Biochemist: This site on a NIPSNAP domain-containing protein from Pseudomonadota mixes arginines and glutamates with nonpolar side chains. How does a binder cover the greasy parts while compensating charged groups for the water they lose?

The target is: MIVEERIYRIRNGCMSRYLKLVQDEGLPLQQPVLGNLLGYFTTEIGALSQVVHWWGYADLEDRRVRRQQLAADPRWQEFIPRLSELIEQAENRILVPTAFSPLQHVLSDRAGRSDLPRE

The starting minibinder, 65 residues long, is: MKFTPEVREAVAREAERLLRANSDGRKTLSEVKDAVLAKFPGFDASDRAQARSVIGLAIAEHKQF

Backbone model:
Amino acid sequence: MIVEERIYRIRNGCMSRYLKLVQDEGLPLQQPVLGNLLGYFTTEIGALSQVVHWWGYADLEDRRVRRQQLAADPRWQEFIPRLSELIEQAENRILVPTAFSPLQHVLSDRAGRSDLPRE
Amino acid sequence: MKFTPEVREAVAREAERLLRANSDGRKTLSEVKDAVLAKFPGFDASDRAQARSVIGLAIAEHKQF
């Protein structure tokens, strides 16, 4: 199991609009296909307008397949340029949970979600 | 002004070039967008809007949004 951490800096003054787009349009398209949203955060310190979000996958091949499926969705293709207008920097990293990470239990509690297509 | 398929491709290629050149993230994505648009000074407001959409797709593909 792996966790992808994605870190975006949001254009100044755009955090509320960014979060609304993600909630109303982004996540409804992402969650059924990617499967395992583990967390979505803003920073508390106002000088840096960052979001951090975490996605669980079985491995890098699972990530590749699911993200390819998302990228091919015409609804995502229409949406994502609008969201990208609000993003000033983006980086990611792949993490491997330790044995004491509680995230393994979260994935168990959502059994079948990450392996099943939406509807 | 004419936003032809050839002009669209030129915008996309320039966006891709500048995104690769910014792999270390020294420039913001707004600075990259502005640098792309600066290469096409004859664009009117409608052309710039279409170019921003093309640049946005290039960014999303490059960053795997």

Structural biologist: We can follow that one replacement per round, each compared with the parent, the best design so far. All structures and binding effects here are predicted by computation rather than measured in a laboratory.

Biochemist: Take L29→A, in the binder's second helix. The leucine rests against target I87 and E88, and its backbone hydrogen-bonds to that of E88.

Structural biologist: This is expected to be a much weaker binder. No reliable bound arrangement emerges. Alanine has the same backbone groups, so the loss probably lies in side-chain packing.

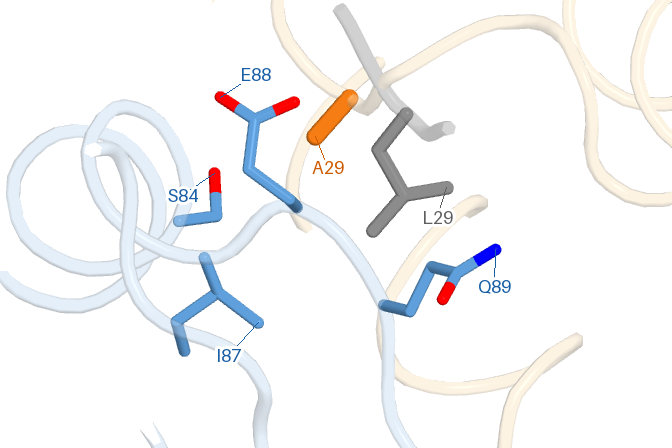
L29→A near target S84, I87, E88 and Q89, with the old side chain gray, the new one orange and target residues blue. These views use one predicted model apiece and draw its polar contacts as dashes; the description keeps to bonds found in a majority of the models.

Biochemist: What about I59→A in the third helix? That isoleucine only grazes target S84.

Structural biologist: It is far inferior by the score, and its placement is uncertain. So slight a contact doesn't explain that; perhaps isoleucine supports the binder's own fold.

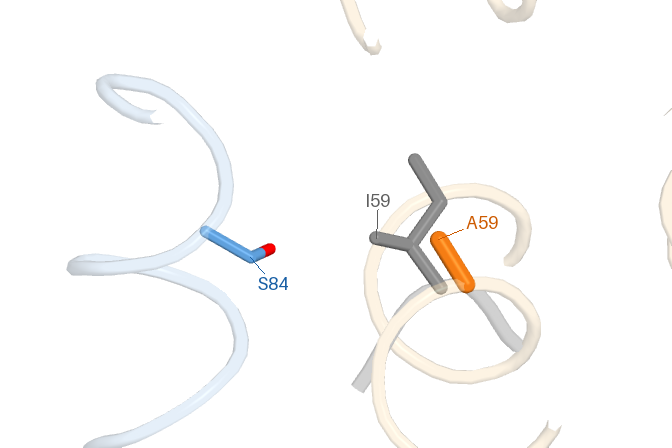
I59→A, overlaid on the parent's pose, beside target S84.

Biochemist: In the binder's tail, Q64 hydrogen-bonds to target R63 and, through its backbone, to R6 and R67. What does Q64→D do?

Structural biologist: It is about level by the score, so glutamine stays. Aspartate keeps the backbone bonds, forms a salt bridge with R63 and lies against R67. The cost of dehydrating the charges may cancel their attraction.

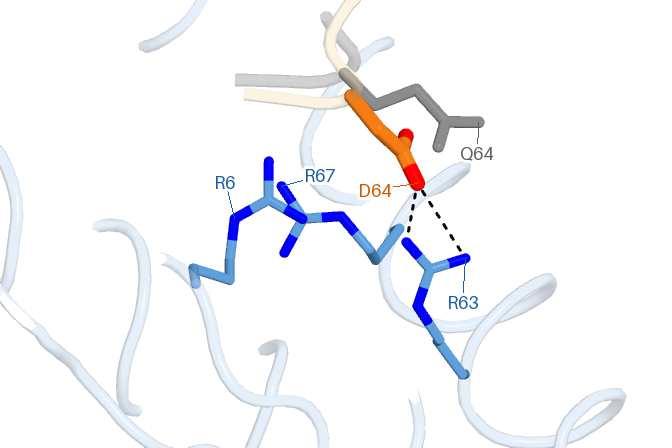
Q64→D with target R6, R63 and R67.

Biochemist: And L29→E, changing the leucine that lies against target I87 and E88?

Structural biologist: A much weaker binder is expected, with no dependable model of the complex. A carboxylate probably suits neither nonpolar I87 nor acidic E88.

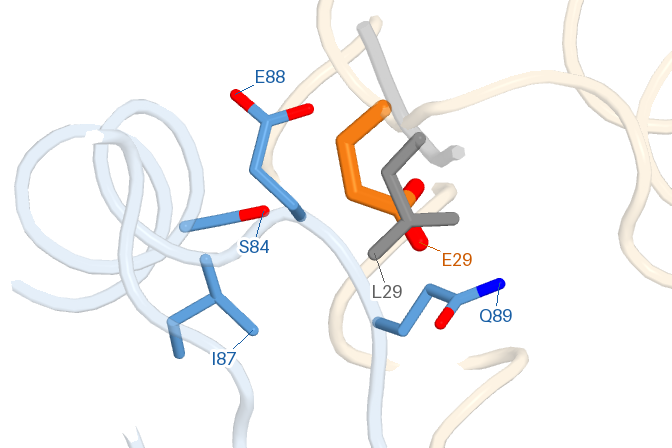
L29→E with target I87 and E88.

Biochemist: The binder ends in F65, nestled among target Y8, I80, S84, I87 and A90, with a backbone hydrogen bond to R67. How does F65→V fare?

Structural biologist: By the score it is far inferior, and the binder cannot be placed with confidence. Short, beta-branched valine may not reach far enough into this largely nonpolar pocket.

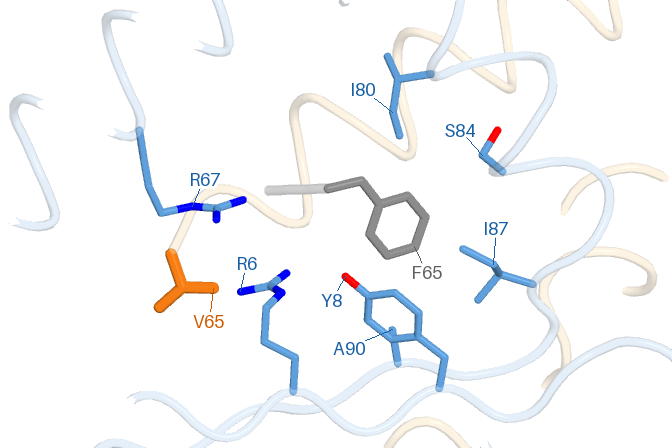
F65→V, overlaid on the parent's pose, among target Y8, I80, S84, I87 and A90.

Biochemist: T28→R changes a binder loop residue that touches target E88. What follows?

Structural biologist: Predicted binding is essentially unchanged, and threonine is retained. Arginine leans against target R9 instead, apparently trading one contact for another of similar worth.

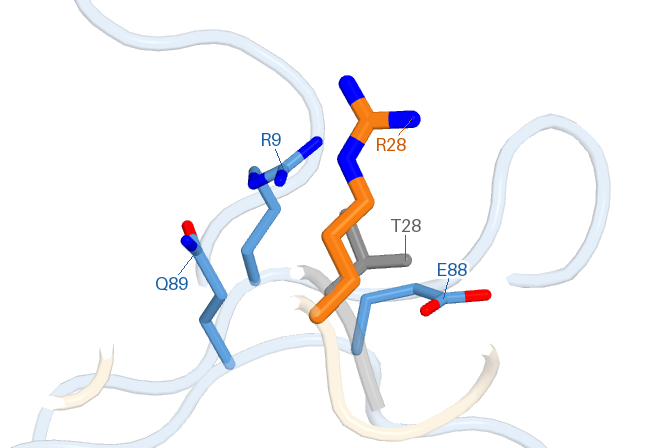
T28→R with target R9, E88 and Q89.

Biochemist: A60, on the binder's third helix, sits against target I80. What happens with A60→Y?

Structural biologist: That is expected to be a weaker binder. Its bound position is unresolved, but a plausible reading is that the helix lies too close to the target to admit a ring.

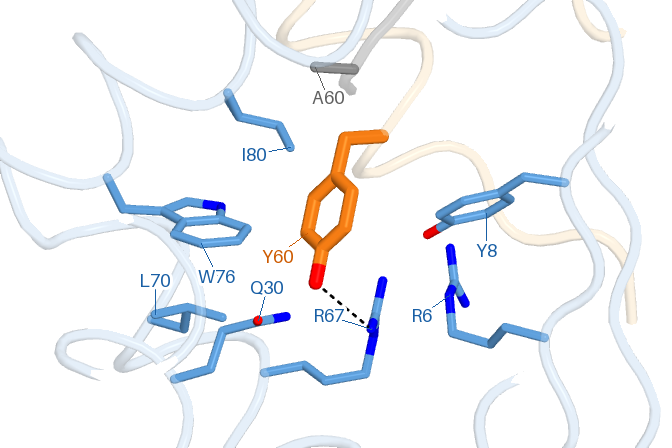
A60→Y with target residues including Y8, W76 and I80.

Biochemist: On the same helix, L57 contacts target P81. And L57→V?

Structural biologist: The variant is inferior by the score, with no trustworthy geometry to inspect. Valine has less reach and favors helices less than leucine does; either could matter.

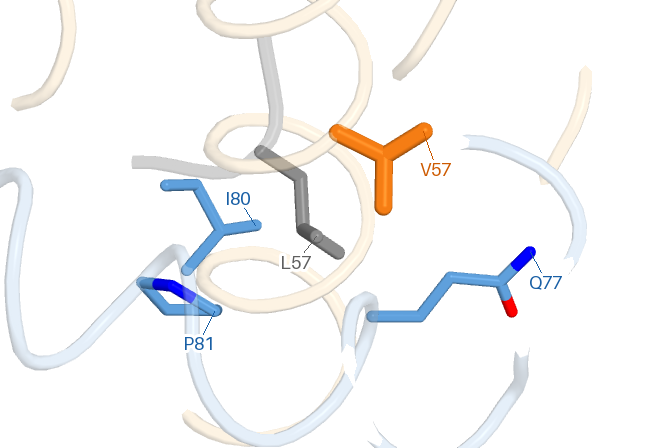
L57→V with target Q77, I80 and P81.

Biochemist: Binder S30 hydrogen-bonds to target E88 through both backbone and side chain. What comes of S30→A?

Structural biologist: We expect a weaker binder, and the prediction settles on no clear arrangement. Losing the hydroxyl probably loosens the hold on E88 at the start of the second helix.

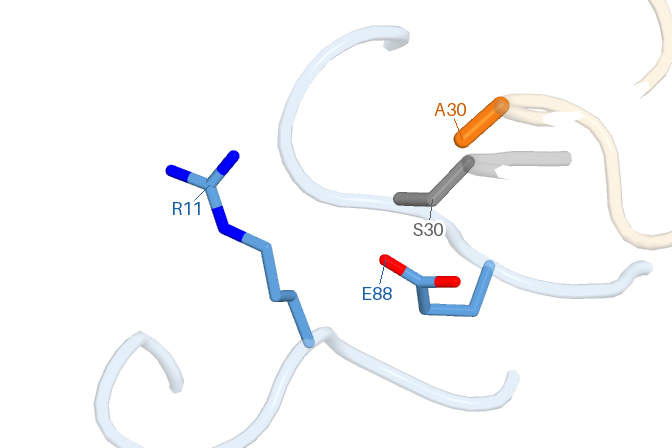
S30→A with target R11 and E88.

Biochemist: How about F65→L, in the pocket lined by target Y8, I80, S84, I87 and A90?

Structural biologist: It is expected to be a stronger binder, and becomes the parent. Leucine gives up A90 but keeps the other four contacts and the backbone bond to target R67. It may fit more comfortably than the rigid ring while providing the reach that valine lacks.

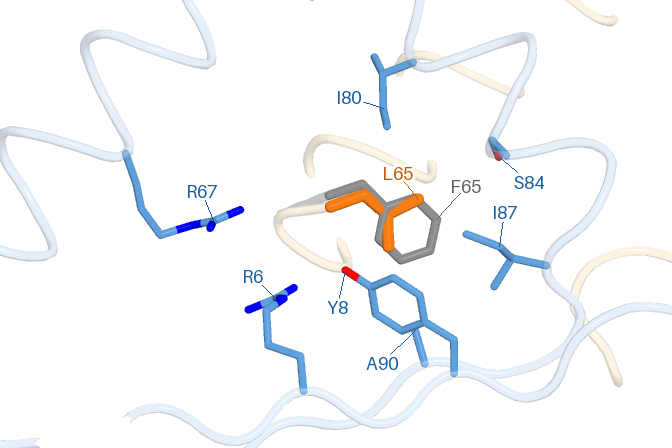
F65→L among target Y8, R67, I80, S84, I87 and A90.

Biochemist: K33, in the binder's second helix, hydrogen-bonds to the backbone of target S84 and forms a salt bridge with E85. What does K33→E give?

Structural biologist: A design far inferior to the new parent by the score. Glutamate loses both interactions and merely brushes target R11. Elsewhere, binder G56 gains a backbone hydrogen bond to S84, but binder L57 leaves target Q77, and binder K63 loses its bond to the backbone of target A90. The likely cause is a side chain that repels E85 and cannot donate to a carbonyl.

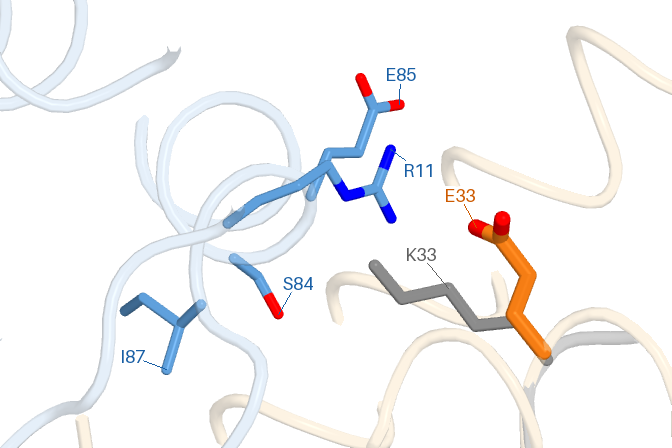
K33→E with target R11, S84 and E85.

Biochemist: In this parent, R52 on the binder's third helix also pairs with target E85. What about R52→H?

Structural biologist: The expectation is a weaker binder. Histidine scarcely reaches E85; being shorter and mostly neutral, it presumably cannot sustain the salt bridge.

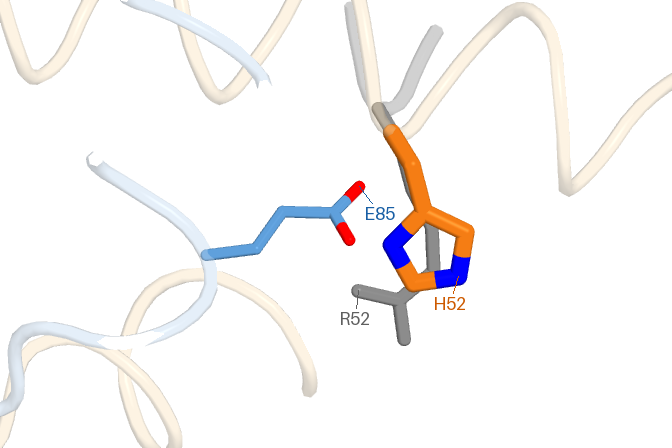
R52→H beside target E85.

Biochemist: And K33→R, replacing the lysine that engages target S84 and E85?

Structural biologist: This design is far superior by the score and takes over as parent, with L65 carried along. Arginine preserves the hydrogen bond and salt bridge, and also lies against E85. Its broad guanidinium group, with several hydrogen-bond donors, may serve both partners more easily.

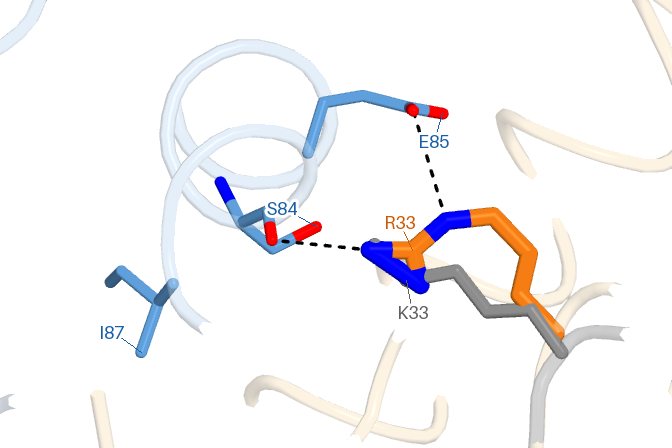
K33→R with target S84, E85 and I87.

Biochemist: Binder T28 now both touches target E88 and hydrogen-bonds to it. How does the round with T28→I go?

Structural biologist: It comes out inferior by the score. Isoleucine contacts target E88 and Q89 but lacks the hydrogen bond, which seems worth more in this parent than the added packing.

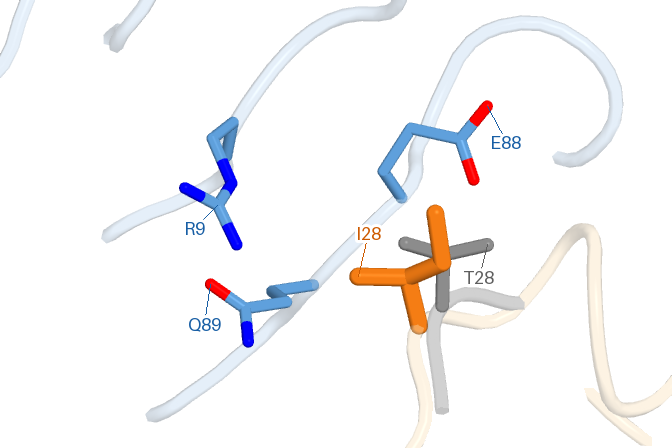
T28→I with target R9, E88 and Q89.

Biochemist: What of L29→F, where leucine meets target I87 and E88 and pairs with the E88 backbone?

Structural biologist: It is expected to be a weaker binder. Phenylalanine keeps those interactions and adds target Q89 and A90, but binder L57 loses touch with target Q77. The larger ring may shift the binder, gaining contact locally at the expense of overall fit.

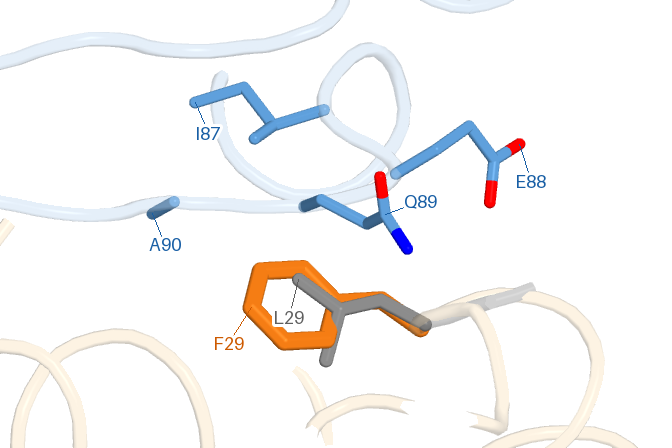
L29→F with target I87, E88, Q89 and A90.

Biochemist: Binder K63, ending the third helix, touches target A90 and hydrogen-bonds to its backbone, while its own backbone bonds to target R6. What does K63→M change?

Structural biologist: It is expected to be a comparable binder, so lysine remains. Methionine keeps the R6 bond and A90 packing, suggesting that the lost side-chain hydrogen bond brings little net benefit.

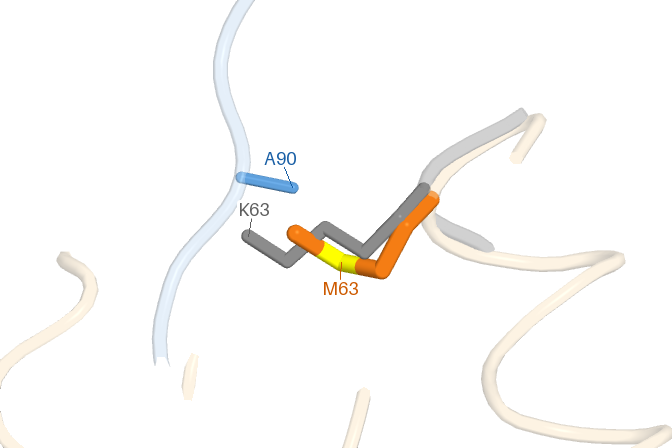
K63→M beside target A90.

Biochemist: Which design comes out best overall?

Structural biologist: The one carrying F65→L and K33→R, expected to be a much stronger binder than the start, with a confidently predicted interface.

Its sequence is: MKFTPEVREAVAREAERLLRANSDGRKTLSEVRDAVLAKFPGFDASDRAQARSVIGLAIAEHKQL

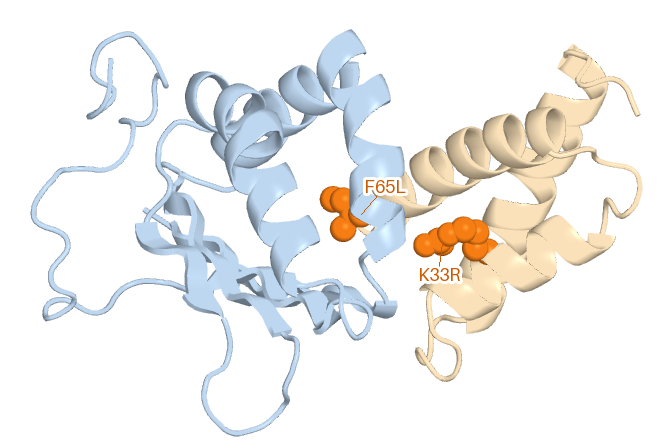
The whole final complex, with the target pale blue, the binder pale orange and the changed side chains, R33 and L65, as orange spheres.

Biochemist: So what does this target want from a binder?

Structural biologist: The predictions favor nonpolar side chains of well-matched size: leucine at binder position 65 among target Y8, I80 and I87, leucine at 29 against target I87 and E88, leucine at 57 against target Q77 and P81, and a small alanine at 60 over target I80. Binder I59 is worth keeping despite its slight contact.

Around these, they favor arginines at binder positions 33 and 52 facing target E85, and the hydroxyl of binder S30, and less clearly T28, facing target E88. Binder positions 63 and 64 tolerate the replacements tried, which preserve their backbone bonds to the target's arginines.

They argue against negative charge at binder positions 29 or 33, histidine at 52, isoleucine at 28, aromatic bulk at 29 or 60, and side chains cut down to alanine at 29, 30 or 59, or to valine at 57 or 65.